Scientist: This site mixes exposed hydrophobic side chains with acidic and basic ones, so a binder has to cover greasy surface while accommodating the charges beside it. The target is a DUF6968 domain-containing protein from Hyphomicrobiales, and the binder is a nanobody, numbered sequentially rather than by an antibody scheme.

Target sequence: MLIAHRDLTFVTASKDTLKVPVCLFAPEGSDKHWWCRYTIGWPDGTYASKGYGVDQFQAIWHTMQKIGSDIYFSDYHKAGRLYFENSGSGYGFPVPKSARNLLVGDDKRFDG

Starting nanobody: DVQLVESGGGLVQAGGSLRLSCAASGFTLSDYNTYWGRQAPGKGREWVSGILRFDGTPYYADSVKGRFTISRDNAKNTLYLQMNNLKPEDTALYYCARRDKYDPLKDYWGQGTQVTVSS

Predicted starting complex, target first:
Amino acid sequence: MLIAHRDLTFVTASKDTLKVPVCLFAPEGSDKHWWCRYTIGWPDGTYASKGYGVDQFQAIWHTMQKIGSDIYFSDYHKAGRLYFENSGSGYGFPVPKSARNLLVGDDKRFDG
Amino acid sequence: DVQLVESGGGLVQAGGSLRLSCAASGFTLSDYNTYWGRQAPGKGREWVSGILRFDGTPYYADSVKGRFTISRDNAKNTLYLQMNNLKPEDTALYYCARRDKYDPLKDYWGQGTQVTVSS
């Protein structure tokens, strides 16, 4: 079940824009083994993965951090061709502690 | 087998130029996001320049914009990095890398070629 959706924007070489949908799905699992599926609709192919946790909250949190990492480590971000709302504003996802130095714009407010 | 073999490194004076090559085998370069990275002694890896699979366009880290040019020869399955106006800060092991088609955390790297820039 889809529980959250956000469109990022990718700018092509011809200055057209494409949507990059990010989808988060409801936690699945039982007892202490939970996961959330997510997808990122990159311009040239959809990536699907999941984050894990001991309960539903942790699974959602870890998955949001994984989404944040995937975006910041992507070549699309590095090329300066990817944004949410405004170029350079950040994407509104948390990242693991080891990736905090990559944050731009409003994303820096989560960790300082 | 996926293989990336870098060449073209060496010792050069500040302000000089080098052209690095990365010969790829076991896959077609244009099917993947590919990039050059570097690692200075005692420091972490940093990306330098890449080519987007989507439209074949280059991108550059701010520290090398205007000095370095990435290119690709699809017929030779080879990635290049033309490095001009080299600075001592550019001293590093330079490696080429292939991203997974979808997972941005999954890379294949070559062994690298050493670039040393003297004052």
């Amino acid at each position: 079940m889809l529980i959250a959706h956000r469109d990022l924007t990718f700018v092509t070489a011809s200055k057209d824009t494409l949507k990059v949908p990010v989808c988060l799905f409801a936690p699945e699992g039982s007892d202490k083994h939970w996961w959330c599926r997510y997808t990122i609709g990159w311009p040239d192919g959809t990536y699907a993965s999941k984050g894990y946790g001991v309960d539903q909250f942790q699974a959602i949190w870890h998955t949001m951090q994984k989404i944040g990492s995937d975006i910041y480590f992507s070549d699309y971000h590095k090329a300066g061709r990817l944004y949410f709302e405004n170029s350079g504003s950040g994407y509104g996802f948390p990242v693991p502690k080891s990736a905090r130095n990559l944050l731009v714009g409003d994303d820096k407010r989560f960790d300082g | 087998d996926v293989q990336l073999v870098e060449s073209g490194g060496g010792l050069v004076q500040a302000g000089g130029s080098l052209r690095l090559s990365c010969a790829a085998s076991g896959f077609t370069l244009s099917d993947y996001n590919t990039y050059w990275g570097r690692q200075a002694p005692g420091k972490g890896r940093e990306w330098v320049s890449g080519i987007l699979r989507f439209d074949g366009t280059p991108y550059y880290a701010d520290s090398v914009k205007g000095r370095f040019t990435i290119s690709r020869d699809n017929a030779k399955n080879t990635l290049y990095l033309q490095m001009n106006n080299l600075k001592p800060e550019d001293t590093a092991l330079y490696y080429c890398a292939r991203r997974d088609k979808y997972d941005p955390l999954k890379d294949y790297w070559g062994q690298g070629t050493q670039v040393t820039v003297s004052s």

How do the two meet?

Colleague: All structures and binding outcomes here are predictions, with nothing measured experimentally. The nanobody's CDR2 loop lies against target Phe10 and its neighbors, CDR3 reaches target Tyr47 and Phe73, and all three CDR loops approach target Asp75. Each trial is compared with the working design, the best sequence so far.

Scientist: What does T57S do in CDR2?

Colleague: It is computed to be about neutral, so the starting sequence stays. Threonine and serine both hydrogen bond to target Arg81, which suggests that threonine's extra methyl group adds little.

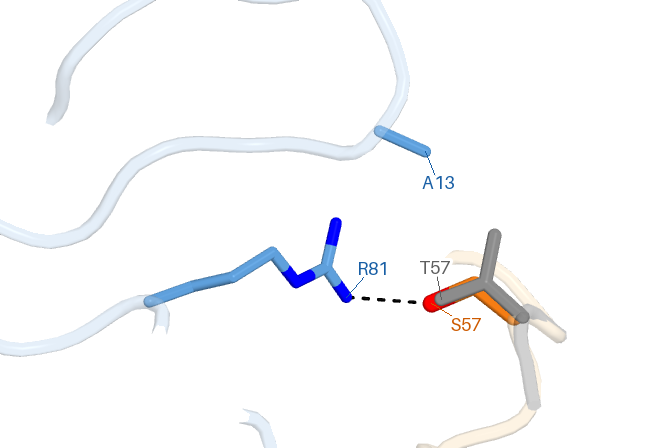
T57S near target Ala13 and Arg81, with the old side chain gray, the new one orange and target residues blue. Dashes in these pictures mark polar contacts in a single prediction; the text counts only contacts that most of the models share.

Scientist: And F54I, in the same loop?

Colleague: The nanobody is more likely to bind, by the model, and this becomes the working design. Phe54 rests against target Phe10, Thr12, Leu18, Pro43 and Asp44, whereas Ile54 keeps only Phe10 and Pro43. Binder Arg99 also loses a hydrogen bond to the backbone of target Phe73. A compact hydrophobic side chain may fit more comfortably, but the contacts alone don't explain the gain.

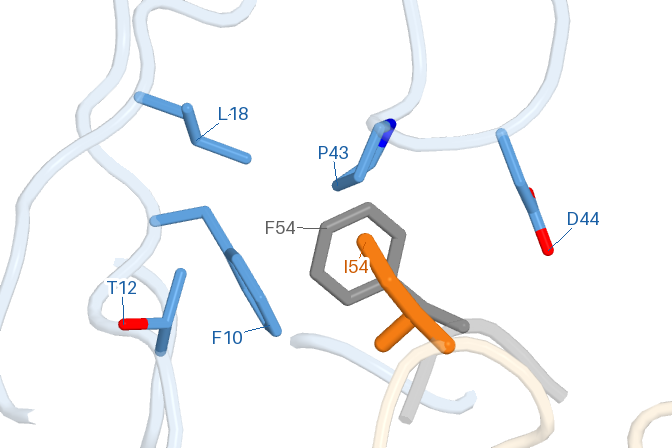
F54I among target Phe10, Thr12, Leu18, Pro43 and Asp44.

Scientist: What about R53D, next door?

Colleague: That is computed to be strongly unfavorable. Arg53 lies against target Asp44 and forms a salt bridge with it. Aspartate removes the bridge and brings negative charges together, probably turning attraction into repulsion.

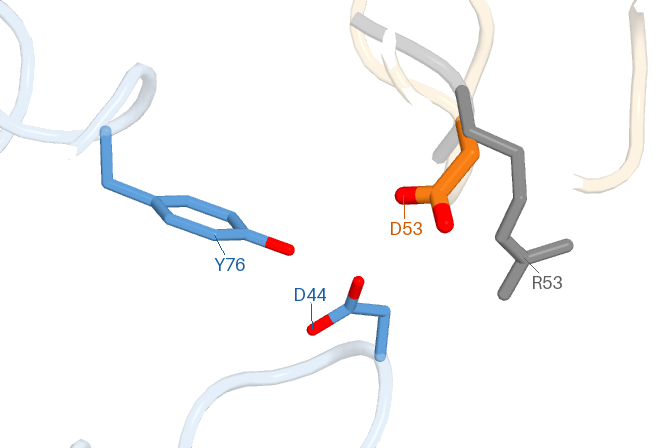
R53D beside target Asp44 and Tyr76.

Scientist: How does D55I/R99T fare, spanning CDR2 and CDR3?

Colleague: By the model, binding is far less likely, and the variant cannot be placed reliably. In the working design, Asp55 hydrogen bonds to the backbone of target Ala13 and pairs with Arg81, while binder Arg99 pairs with target Asp75. Neither replacement can form a salt bridge, though this trial cannot apportion the damage.

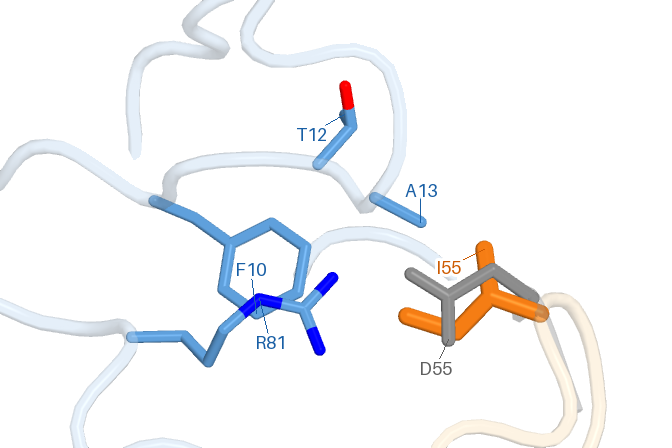
D55I near target Phe10, Thr12, Ala13 and Arg81, with the variant overlaid on the earlier design's pose.

Scientist: What happens with L52I in CDR2?

Colleague: It is computed to be unfavorable. Leu52 nestles among target Phe10, Asp75, Tyr76 and Ala79. Isoleucine loses Ala79, although binder Thr57 gains contact with target Ala13. Branching closer to the backbone may suit this space less well.

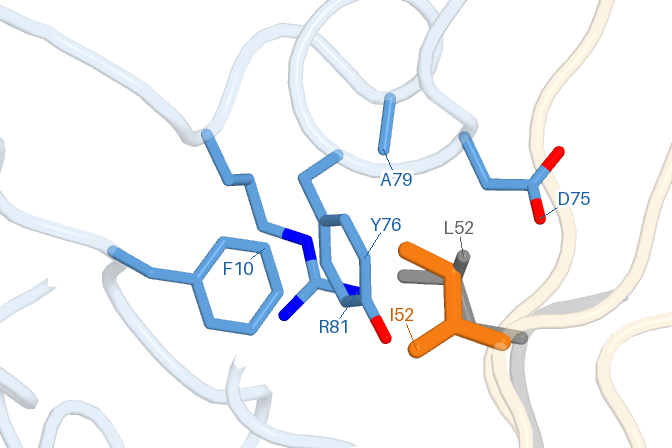
L52I with target Phe10, Asp75, Tyr76, Ala79 and Arg81.

Scientist: And D103Y in CDR3?

Colleague: Predicted binding is essentially unchanged, and the mutation is not kept. Asp103 leans on target Tyr47, while tyrosine finds no consistent partner, so that contact seems to contribute little.

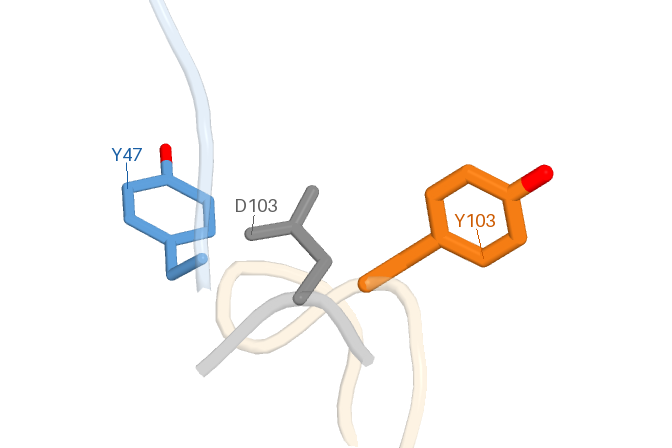
D103Y beside target Tyr47.

Scientist: Back in CDR2, what does L52D do?

Colleague: The model makes binding much less likely and offers no dependable arrangement of the complex. Leucine's place beside target Phe10 and Asp75 would plausibly be costly for aspartate, which would have to shed water next to another acid.

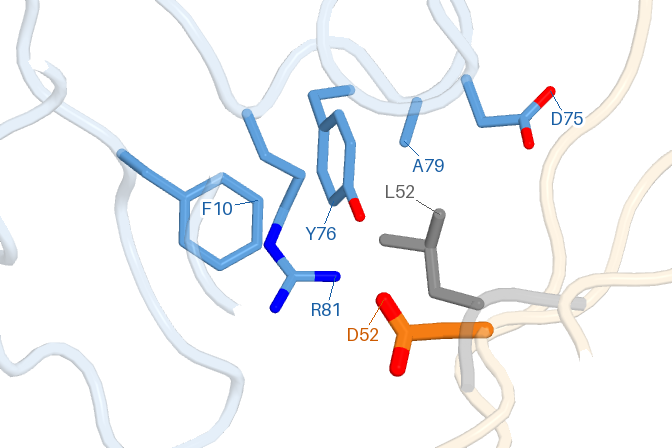
L52D superimposed on the earlier design's pose, with target Phe10, Asp75, Tyr76, Ala79 and Arg81.

Scientist: What about I54A?

Colleague: This mutation is computed to be highly unfavorable, leaving the binding geometry uncertain. Ile54 touches target Phe10 and Pro43, and alanine is probably too short to cover them. Isoleucine's advantage over phenylalanine therefore doesn't mean that smaller is always better.

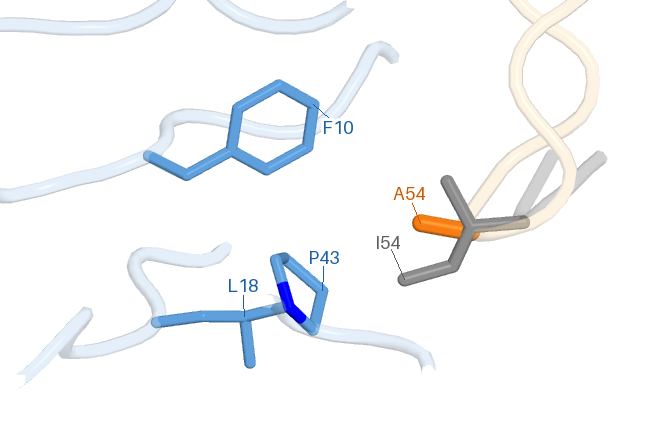
I54A near target Phe10, Leu18 and Pro43.

Scientist: How does R99Y/D103E turn out in CDR3?

Colleague: It is far less likely to bind, by the model, and its new contacts are unresolved. Tyrosine cannot reproduce the salt bridge from Arg99 to target Asp75, and glutamate lengthens the side chain that meets target Tyr47. The tolerance of D103Y casts suspicion on position 99, but neither mutation is isolated here.

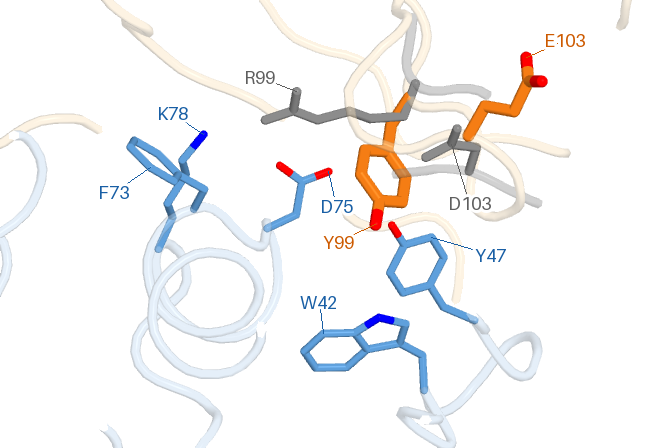
R99Y/D103E with target Trp42, Tyr47, Phe73, Asp75 and Lys78.

Scientist: And R99E by itself?

Colleague: The computed effect is strongly unfavorable, with no trustworthy placement. Arg99 sits near target Lys78 as well as Asp75, so an acid could in principle relieve one repulsion. The result suggests that complementing Asp75 matters more.

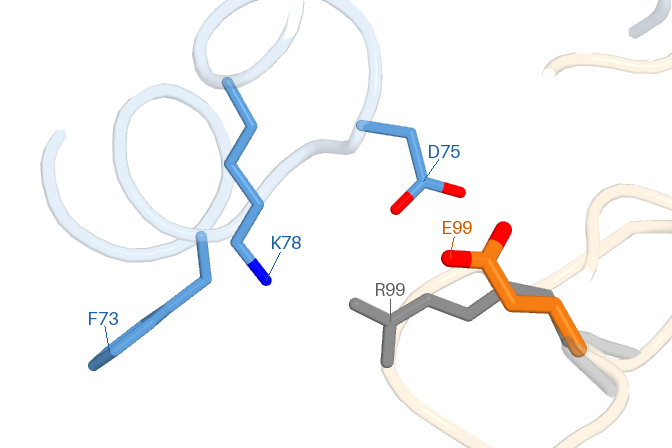
R99E laid over the earlier design's pose, near target Phe73, Asp75 and Lys78.

Scientist: What comes of I54H/Y102A, in CDR2 and CDR3?

Colleague: Binding becomes much less likely in the model, which settles on no clear complex. Histidine is more polar than the isoleucine that meets target Phe10 and Pro43, while alanine removes a ring that only grazes target Tyr47. Poorer hydrophobic packing is plausible, but either mutation could contribute.

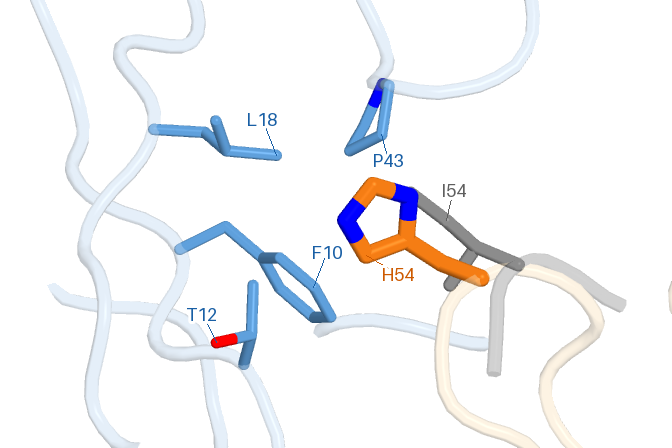
I54H beside target Phe10, Thr12, Leu18 and Pro43.

Scientist: What does Y59K do in CDR2?

Colleague: It is computed to be very unfavorable, and the variant's position is uncertain. Tyr59 hydrogen bonds to target Asp75 and lies across Asp75, Lys78 and Ala79. Lysine might pair with the acid, but it lacks the broad ring and could be repelled by Lys78.

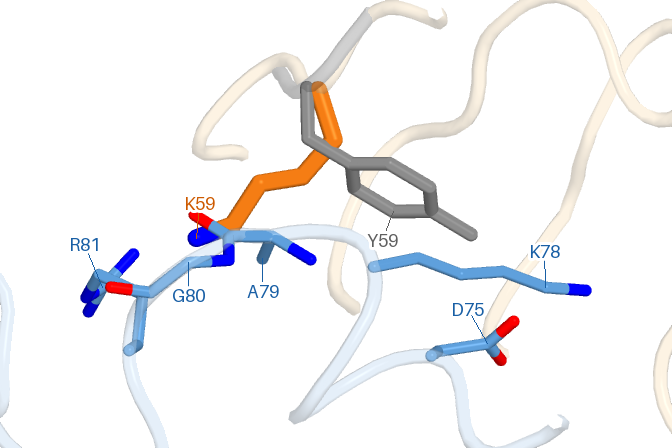
Y59K overlaid on the earlier design's pose, with target Asp75, Lys78, Ala79, Gly80 and Arg81.

Scientist: Over in CDR1, what about N33D?

Colleague: By the model, that variant is far less likely to bind, with no reliable contacts to inspect. Asn33 hydrogen bonds to target Asp75 and Tyr76. Aspartate has nearly the same shape, but it gives up the amide's hydrogen bond donor and would presumably repel Asp75.

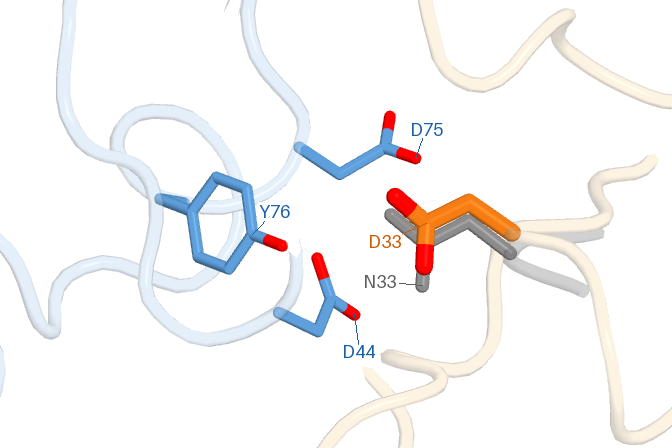
N33D near target Asp44, Asp75 and Tyr76.

Scientist: And N33S?

Colleague: It is computed to be unfavorable, though less severely than N33D. Serine loses asparagine's hydrogen bonds and merely brushes target Asp44 and Asp75. It avoids the added charge but appears too short to bond well.

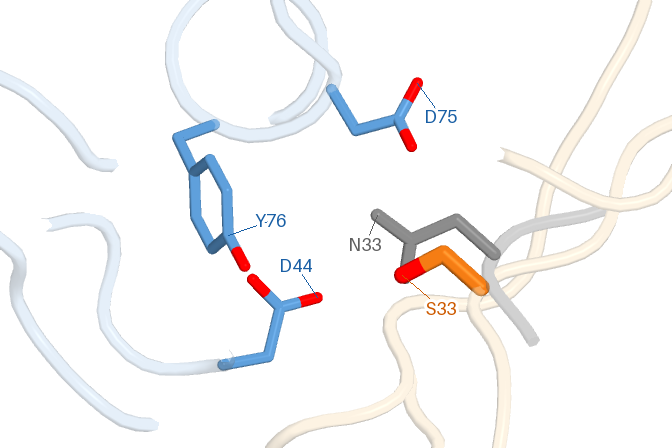
N33S near target Asp44, Asp75 and Tyr76.

Scientist: How does T57S/Y102R compare?

Colleague: The pair is computed to be favorable, and both join F54I in the working design. Ser57 retains the hydrogen bond to target Arg81. Arg102 skims target Thr46 and Tyr47, much as tyrosine skims Tyr47. Elsewhere, binder Asn33 gains a hydrogen bond to target Asp44, and Ile54 reaches target Leu18. T57S is neutral in the starting sequence, which hints at a role for Y102R, but the backgrounds differ, so the credit stays with the pair.

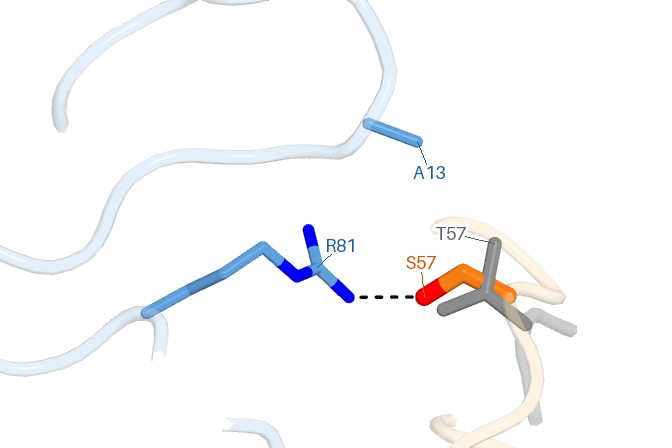
T57S beside target Ala13 and Arg81.

Scientist: What about D107S in CDR3?

Colleague: Binding is more likely, by the model, so the working design takes it on. Neither residue keeps in contact with the target, making an indirect effect on loop shape or charge plausible. Binder Asp103 picks up target Tyr47, and binder Leu105 picks up target Asp70 and Phe73. Meanwhile, Asn33 lets go of target Asp44, and Ile54 of target Leu18.

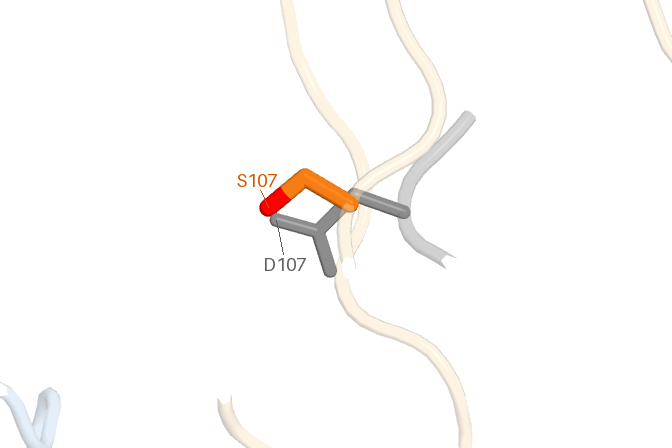
D107S, with no target residue close enough to draw.

Scientist: What does L52I/P104R do, across CDR2 and CDR3?

Colleague: Together they are computed to be unfavorable. Position 52 loses target Phe10. Pro104 rests on target Trp42 and Tyr47, whereas arginine keeps Trp42, loses Tyr47, and adds a salt bridge to Asp44 and a hydrogen bond to its backbone. Binder Asp55 also gains target Thr12. Since L52I alone is already a predicted setback, the value of P104R remains open.

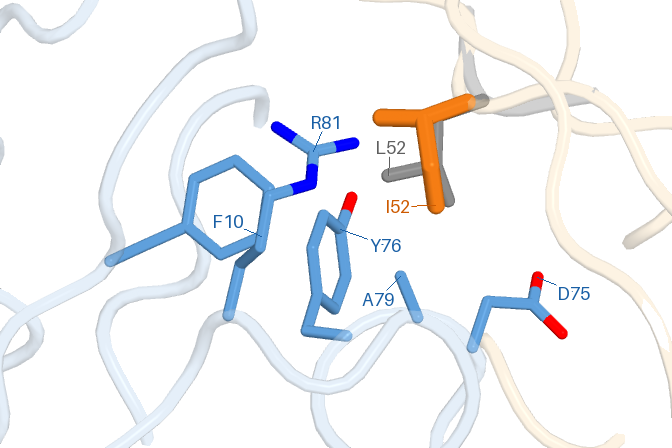
L52I among target Phe10, Asp75, Tyr76, Ala79 and Arg81.

Scientist: And D55L in CDR2?

Colleague: The model finds it less likely to bind. Leucine lies against target Phe10, Thr12 and Arg81, but sacrifices aspartate's salt bridge to Arg81 and hydrogen bond to the Ala13 backbone. Binder Asn33 and Ser57 also lose their respective hydrogen bonds to target Asp75 and Arg81, and binder Arg53 loses packing against target Asp44. The added hydrophobic contact apparently cannot repay those losses.

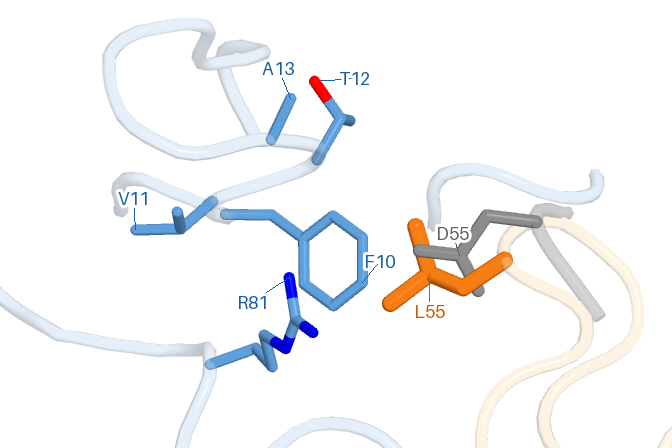
D55L with target Phe10, Val11, Thr12, Ala13 and Arg81.

Scientist: Which design ranks highest overall?

Colleague: The one carrying F54I/T57S/Y102R/D107S. By the model, it is far more likely to bind than the start, and its interface is predicted with confidence.

Its sequence: DVQLVESGGGLVQAGGSLRLSCAASGFTLSDYNTYWGRQAPGKGREWVSGILRIDGSPYYADSVKGRFTISRDNAKNTLYLQMNNLKPEDTALYYCARRDKRDPLKSYWGQGTQVTVSS

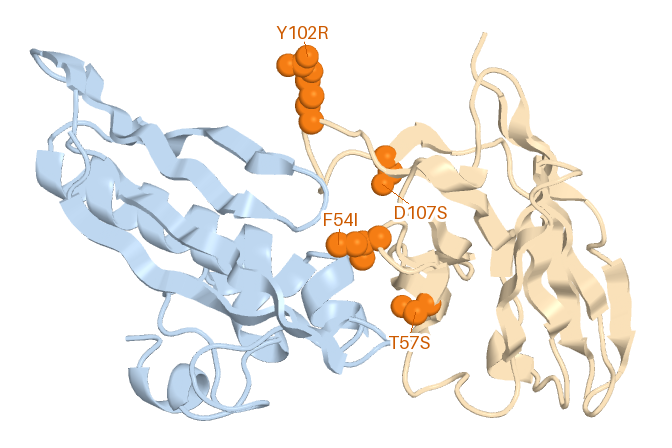
The whole final complex, with the target pale blue, the binder pale orange and side chains that differ from the start as orange spheres.

Scientist: So what does this target want from a binder?

Colleague: The predictions favor well-fitted hydrophobic side chains around target Phe10, with leucine at binder position 52 and isoleucine at 54. Around those, they favor complementary charges: binder Arg53 for target Asp44, Asp55 for target Arg81, and Arg99 for target Asp75. That same Asp75 takes hydrogen bonds from the amide of binder Asn33 and the hydroxyl of Tyr59, whose ring also covers the target helix.

There is more latitude at binder position 57, where either small hydroxyl side chain serves, and at 103, which tolerates tyrosine. Arg102, together with Ser57, and Ser107 belong to the preferred design, although positions 102 and 107 make little or no direct contact.

The predictions argue against acids at 33, 52, 53 or 99, all near the target's own acids. They also disfavor shortening 33 to serine or 54 to alanine, moving the branch at 52, replacing the ring at 59 with lysine, and trading the polar bonds at 55 for hydrophobic contact.